Tuning a nanobody against a parvulin-like PPIase

The target is the PpiC domain of a parvulin-like PPIase from Rickettsia felis: KEQIKVAHILVKSQKEANNIKTKLSKGGNFTKLAEESSLDKASASNGGVIGYILLNQPGQLVPEFEKKAFALKVNEVSTPVKTDFGWHIIKVLE

The starting nanobody is: QVQLQESGGGLVQAGGSLRLSCAASGSIFSDFIAGWYRQAPGKQREFVAISRGGETKYAGSVKGRFTISRDNAKNTVYLQMNSLEPEDTAVYYCNVEDVVWTYWGQGTQVTVSA

Residues are numbered sequentially along each chain, not by an antibody scheme. The nanobody's CDR3 lies along the target's Gln60–Val62 loop and reaches its Ile50, Ile53 and Phe65, with Val99 against the target's Asp40 and Phe85. From CDR1 and CDR2, the nanobody's Ile33 and Arg52 meet the target's Asp84.

All structures and binding effects here are computed and would need testing at the bench. Each mutant is compared with the parent, the best design so far. Swapped residues are always the nanobody's, and the partners they touch are the target's.

Problem: Asp31 grazes Phe85, and Trp101 rests on Ile50, Ile53 and Leu61. What does Asp31→Leu + Trp101→Tyr do?

Solution: It is predicted to destabilize the complex greatly, leaving no reliable pose. Tyrosine may cover this hydrophobic patch less well than the larger indole, though either swap could be responsible.

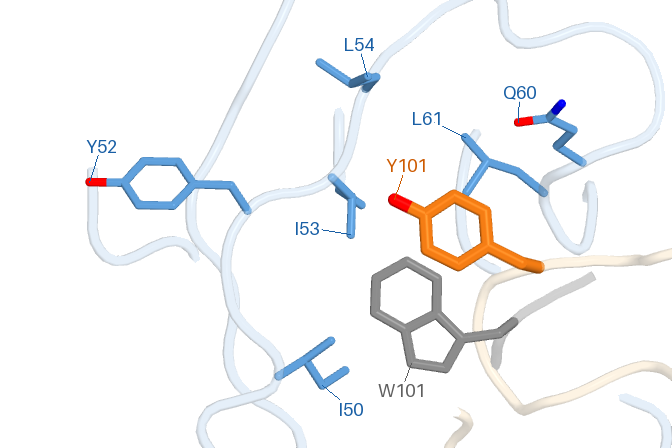
Trp101→Tyr near the target's Ile50, Ile53 and Leu61, with the old side chain gray, the new one orange and target residues blue. Throughout, dashed lines are the polar contacts of just the one model drawn; the text follows the consensus of the predictions, so the two can differ.

Problem: Glu97 touches Val62 and Phe85 near the like-charged Asp84. Thr102 contacts Gln60 and Leu61, with a backbone hydrogen bond to Gln60. How does Glu97→Lys + Thr102→Gly fare?

Solution: The modelled interaction gets weaker. Lys97 forms a salt bridge with Asp84, but Gly102 keeps only the backbone bond. Lost packing and a floppier loop may outweigh the new charge pair.

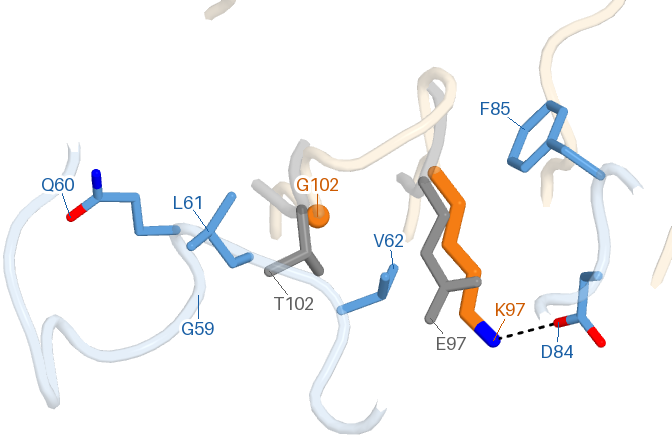
Glu97→Lys and Thr102→Gly beside the target's Gln60, Leu61 and Asp84.

Problem: Val100 nestles among Ile50, Leu61 and Phe65 and bonds to Val62 backbone to backbone. What follows from Val100→Trp + Thr102→Asp, which also alters the Gln60 and Leu61 contact?

Solution: By the model, this mutant is far less likely to bind, and it has no dependable pose. Tryptophan may overfill valine's pocket, while aspartate would put charge beside a leucine.

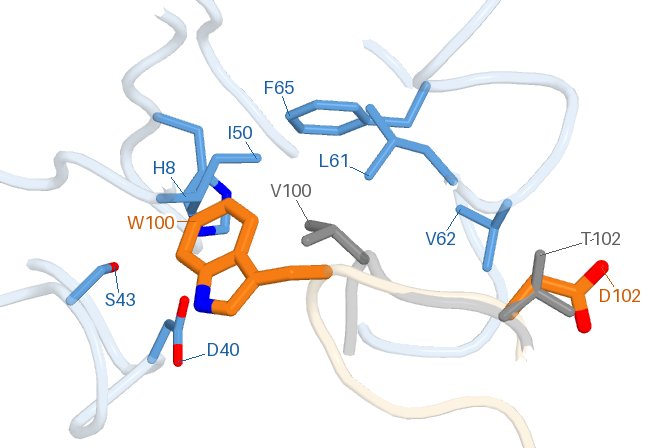
Val100→Trp and Thr102→Asp, laid onto the parent's pose, near the target's Ile50, Leu61 and Phe65.

Problem: Ile33 leans on Asp84 and Phe85, and Thr102 on Gln60 and Leu61. What about Ile33→Asn + Thr102→Ser?

Solution: The pair is computed to be favorable and becomes the parent. Asn33 hydrogen-bonds to Asp84 and still touches Phe85, while Ser102 retains the backbone bond and the Leu61 contact. An amide plausibly suits the carboxylate better than a hydrocarbon does, though the two effects cannot be separated.

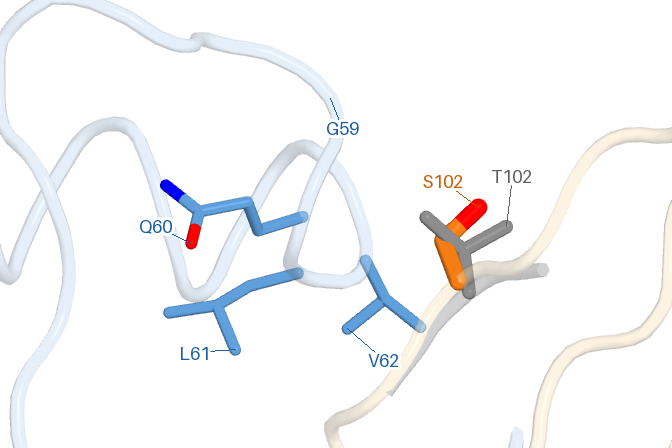
Thr102→Ser along the target's Gln60, Leu61 and Val62.

Problem: With Glu97 on Val62 and Phe85, and Ser102 on Gln60 and Leu61, how does this parent take Glu97→Lys + Ser102→Gly?

Solution: The change is predicted to be very harmful, and no trustworthy pose emerges. Offering Asp84 an opposite charge again brings no benefit when paired with glycine.

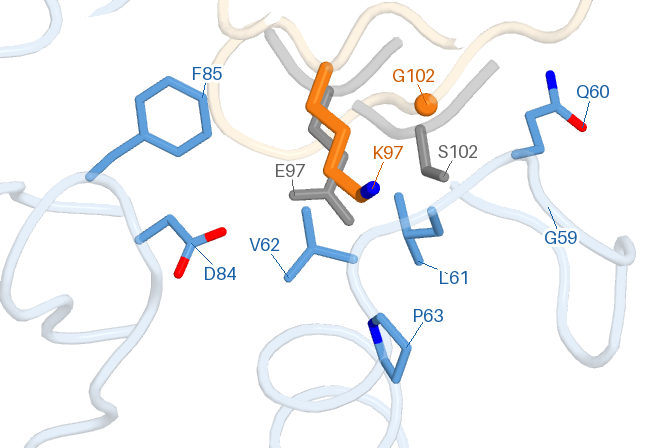
Glu97→Lys and Ser102→Gly near the target's Gln60, Leu61 and Asp84.

Problem: Phe29, in CDR1, rests on Ala42, and Ser102 touches Leu61. What comes of Phe29→Leu + Ser102→Thr?

Solution: The model makes binding less likely. Leu29 has no lasting contact, and Thr102 holds only the backbone bond to Gln60. Leucine may be too short to reach Ala42.

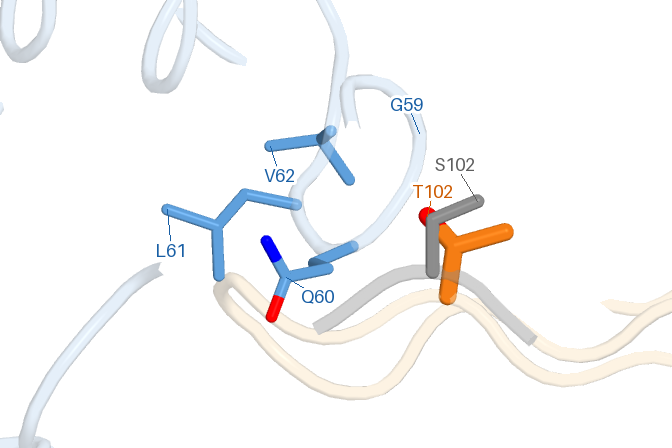
Ser102→Thr beside the target's Gln60 and Leu61.

Problem: Starting from those same Ala42 and Leu61 contacts, what does Phe29→Leu + Ser102→Arg give?

Solution: It is computed to be unfavorable. Arg102 stretches from Gln60 to Pro63, and Val100 trades His8 for Leu61. Leu29 again loses hold of the target, which could be a cost both mutants share.

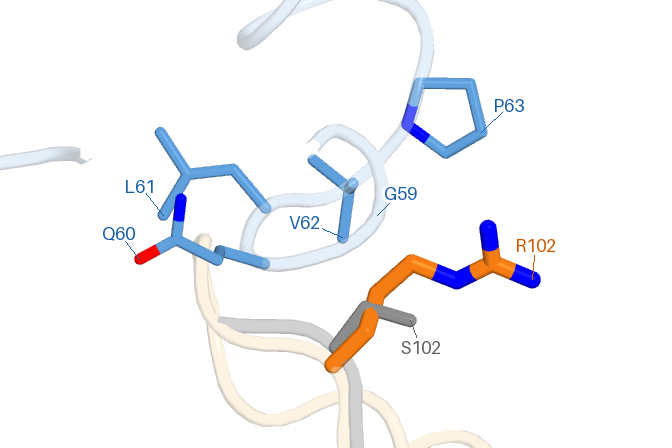
Ser102→Arg along the target's Gln60 to Pro63.

Problem: Trp101 covers Ile50, Ile53 and Leu61, and Ser102 also meets Leu61. How does Trp101→Arg + Ser102→Val compare?

Solution: These swaps are predicted to destabilize the complex. Arg101 touches Ile50 and hydrogen-bonds to its backbone but leaves Ile53 and Leu61. Val102 contacts Gln60 through Val62, and Val100 shifts from His8 to Leu61. A polar bond probably cannot replace the indole's hydrophobic cover.

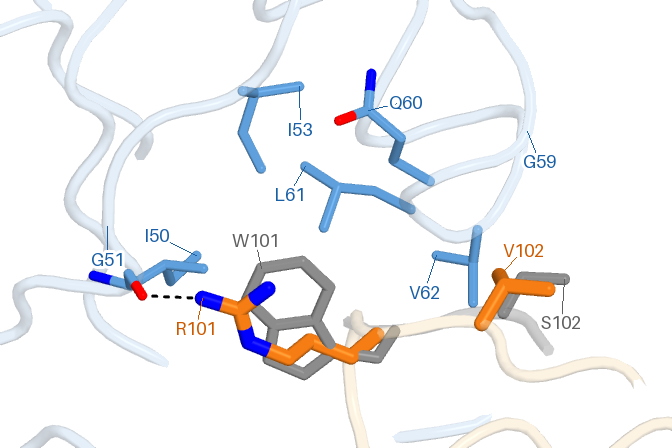
Trp101→Arg and Ser102→Val near the target's Ile50, Ile53 and Leu61.

Problem: Phe32 has no lasting contact, and Asp98 only brushes Phe85. What is the effect of Phe32→Ser + Asp98→Tyr?

Solution: The modelled interaction gets stronger, and both swaps are carried forward. Neither residue gains a contact, although Val100 picks up Leu61 and Glu97 leaves Phe85. The contacts do not explain the gain; a change in loop shape is one possibility.

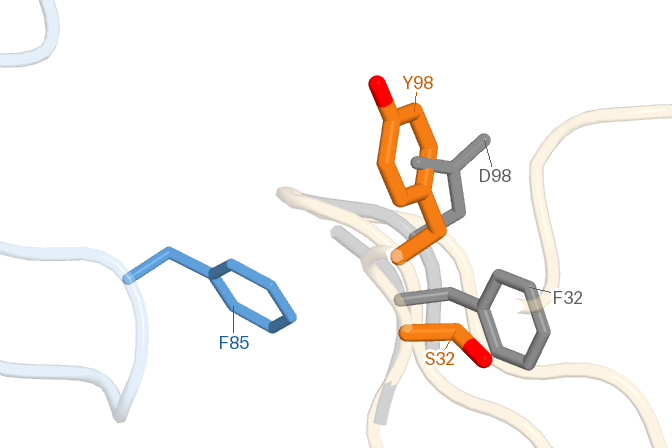
Asp98→Tyr and Phe32→Ser with the target's Phe85.

Problem: Asp31 skims Phe85, while Ser102 lies against Leu61. What happens with Asp31→Ser + Ser102→Asp?

Solution: The result is computed to be strongly unfavorable. Ser31 still only skims Phe85, and Asn33 loses its contact with that ring. Asp102 keeps the backbone bond but sits against Leu61 and Val62, where shielding a charge from water is probably costly.

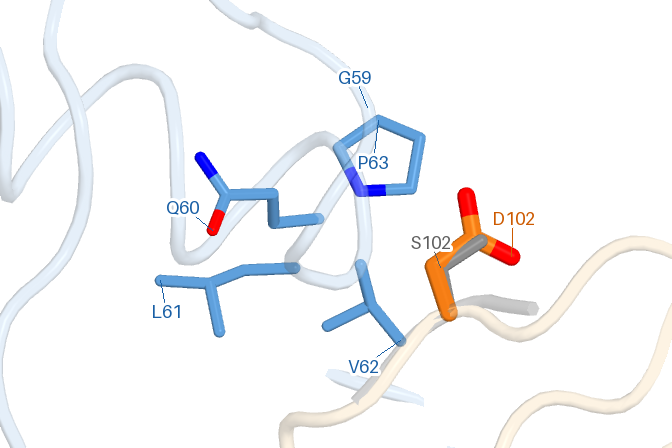
Ser102→Asp beside the target's Gln60, Leu61 and Val62.

Problem: Glu55, in CDR2, makes no steady contact. Val100 sits among His8, Ile50, Leu61 and Phe65. How does Glu55→Ser + Val100→Thr fare?

Solution: This pair is predicted to stabilize the complex and makes the new parent. Ser55 stays clear of the target. Thr100 gives up Leu61 but keeps the other partners and the backbone bond to Val62. Its valine-like shape and hydroxyl may suit a pocket lined by histidine, though removing Glu55's charge could also matter.

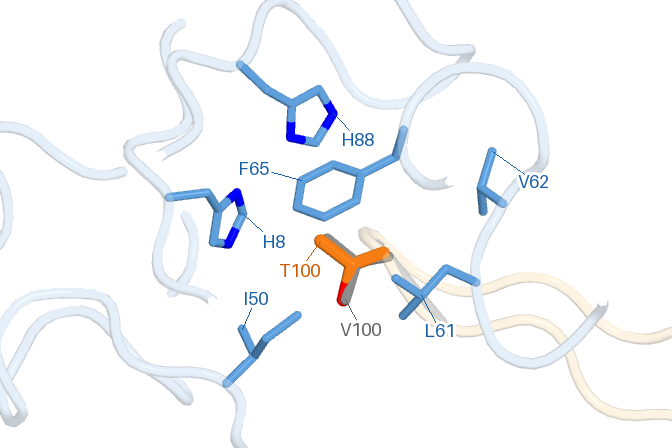
Val100→Thr among the target's His8, Ile50, Leu61 and Phe65.

Problem: Tyr98 has only a glancing contact with Phe85, and Ser102 touches Leu61. What does Tyr98→Arg + Ser102→Asp do?

Solution: Binding becomes much less likely, by the model. Arg98 is just as peripheral, and Asp102 again meets Leu61 and Val62. The carboxylate is a recurring suspect, but it never appears alone.

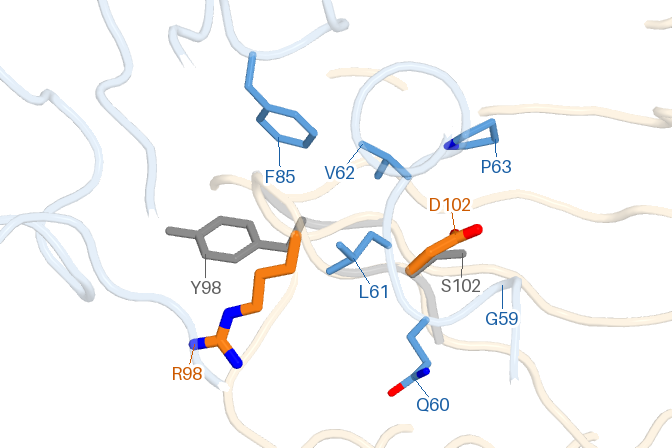
Ser102→Asp and Tyr98→Arg with the target's Leu61, Val62 and Phe85.

Problem: Glu97 touches Val62, and Thr100 fills its pocket while bonding to the Val62 backbone. What about Glu97→Tyr + Thr100→Pro?

Solution: The modelled interaction gets much weaker, with no credible pose. Proline lacks an amide hydrogen and constrains the chain, so it may disrupt the backbone pairing. Tyrosine's bulk could add to the cost.

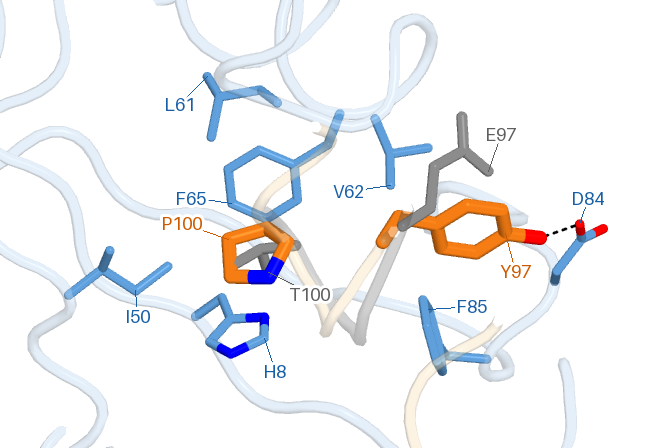
Thr100→Pro and Glu97→Tyr near the target's His8, Val62 and Asp84.

Problem: Trp101 spans Ile50, Ile53 and Leu61, next to Ser102 on Leu61. What results from Trp101→Tyr + Ser102→Met?

Solution: The prediction is a heavily destabilized complex. Tyr101 touches Ile50 and Leu61 and bonds to the Ile50 backbone, while Met102 spreads over Gly59, Leu61, Val62 and Pro63. Like arginine, tyrosine misses Ile53, which suggests that the indole's breadth matters.

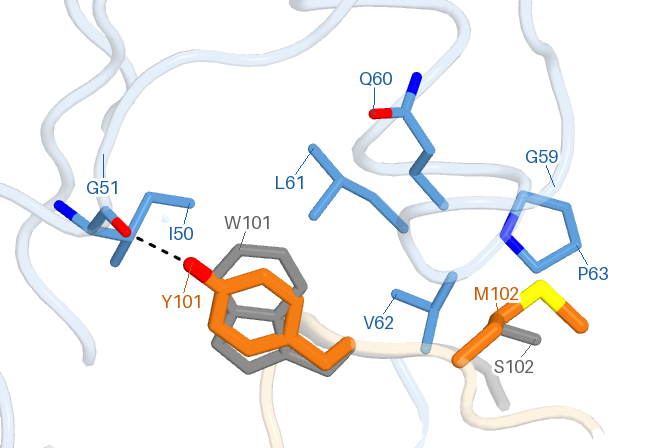
Trp101→Tyr and Ser102→Met near the target's Ile50, Leu61 and Pro63.

Problem: Asp31 and Tyr98 each just graze Phe85. How does Asp31→Leu + Tyr98→Arg compare with the parent?

Solution: It is predicted to be very harmful. Both new residues graze Phe85 as before, so direct contacts offer no explanation. These positions may instead help shape the loops.

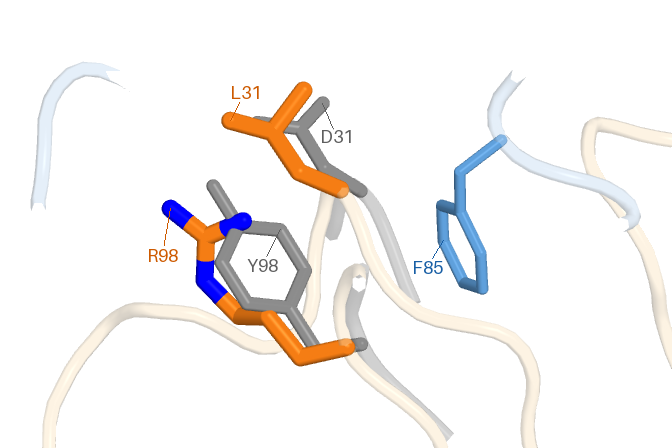
Asp31→Leu and Tyr98→Arg with the target's Phe85.

Problem: Tyr98 sits at the edge of Phe85, and Ser102 against Leu61. What does Tyr98→Ser + Ser102→Leu bring?

Solution: This mutant is computed to be highly unfavorable. Ser98 remains marginal, while Leu102 touches Gly59 and Leu61 and keeps the backbone bond. Tyr98 may support CDR3, or leucine may be too bulky here.

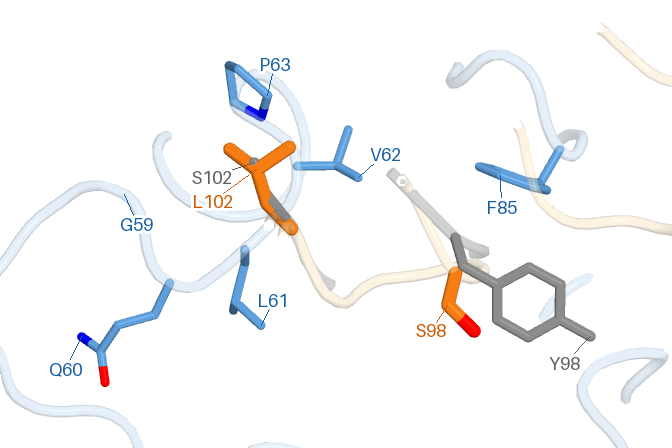
Ser102→Leu and Tyr98→Ser with the target's Gly59, Leu61 and Phe85.

Problem: Asn33 hydrogen-bonds to Asp84, and Ser102 pairs with the Gln60 backbone. What follows from Asn33→Tyr + Ser102→Gln?

Solution: The model rates it far less likely to bind. Tyr33 lies on Asp84 and Phe85, bonding now to the Asp84 backbone. Gln102 adds hydrogen bonds to the Gly59 and Leu61 backbones, Val99 gains Phe85, and Trp101 gains Gln60. The added contacts do not account for the outcome, though larger side chains might strain the fit.

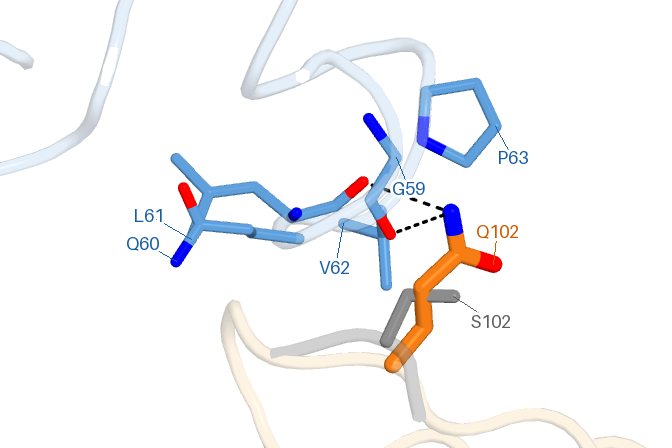
Ser102→Gln along the target's Gly59 to Pro63.

Problem: Thr100 contacts His8, Ile50 and Phe65, and Ser102 contacts Leu61. How does Thr100→Val + Ser102→Asn fare?

Solution: The modelled interaction weakens. Val100 regains Leu61, and Asn102 adds a hydrogen bond to the Gly59 backbone. This fits a preference for threonine at 100 or serine at 102, without showing which.

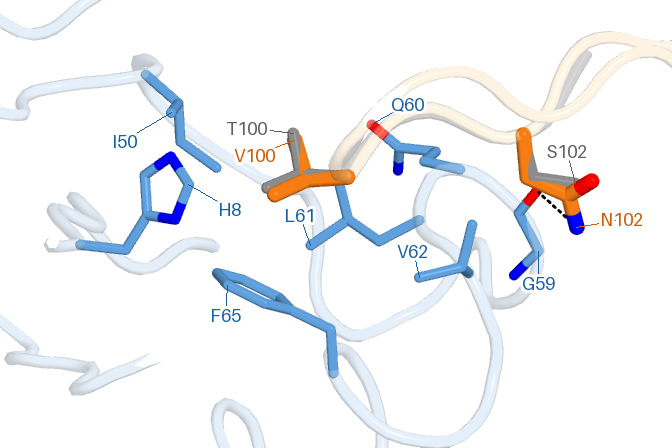
Thr100→Val and Ser102→Asn near the target's His8, Gly59 and Leu61.

Problem: Arg52 forms a salt bridge with Asp84, and Ser102 rests on Leu61. What does Arg52→Ala + Ser102→Asp do?

Solution: It is predicted to destabilize the complex severely. Ala52 no longer holds the target, and Asp102 once more lies against Leu61 and Val62. Both the lost bridge and the poorly placed charge could contribute.

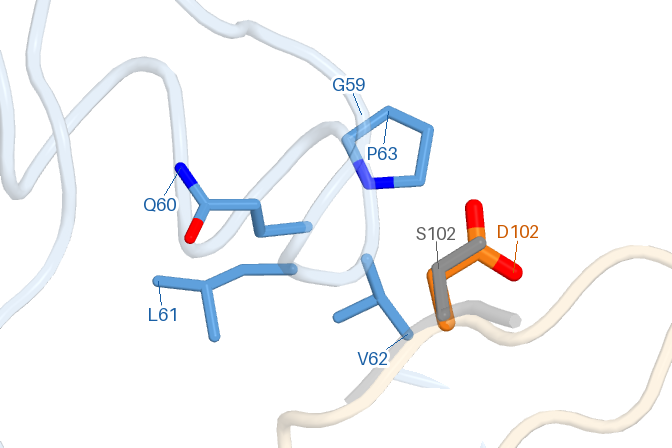
Ser102→Asp next to the target's Gln60, Leu61 and Val62.

The best design carries Phe32→Ser + Ile33→Asn + Glu55→Ser + Asp98→Tyr + Val100→Thr + Thr102→Ser. It has a confidently modelled interface and is predicted to be far more likely to bind than the starting nanobody.

Its sequence is: QVQLQESGGGLVQAGGSLRLSCAASGSIFSDSNAGWYRQAPGKQREFVAISRGGSTKYAGSVKGRFTISRDNAKNTVYLQMNSLEPEDTAVYYCNVEYVTWSYWGQGTQVTVSA

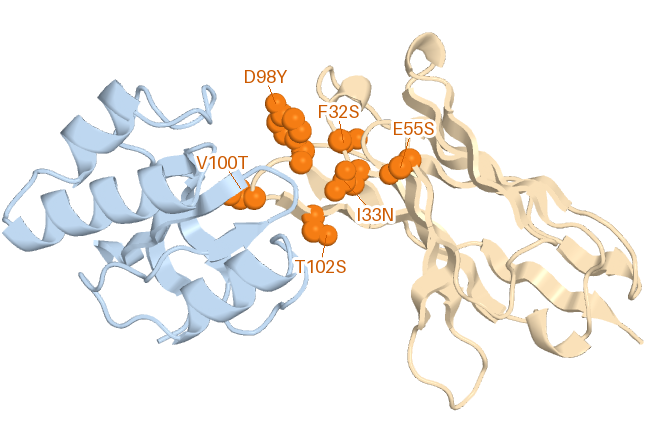
The whole final complex, with the target pale blue, the nanobody pale orange and the side chains that differ from the start as orange spheres.

Because the swaps come in pairs, single-position preferences are inferences. The predictions favor a CDR3 whose positions 100 and 102 pair with the backbone of the target's Val62 and Gln60. They favor a small, branched threonine at 100 against the target's His8, Ile50 and Phe65, a broad tryptophan at 101 over its Ile50, Ile53 and Leu61, and a compact, neutral serine at 102. The nanobody's Asn33 and Arg52 give the target's Asp84 a hydrogen bond donor and a positive charge. Its Glu97 and Val99 remain against the target's Val62 and Asp40, and its Asp31 and Tyr98 seem worth keeping despite making little contact.

The predictions argue against tryptophan or proline at 100, replacing Trp101, and glycine, bulk or charge at 102, especially aspartate. Extra contacts, even a new salt bridge, are not enough by themselves to improve predicted binding to this target.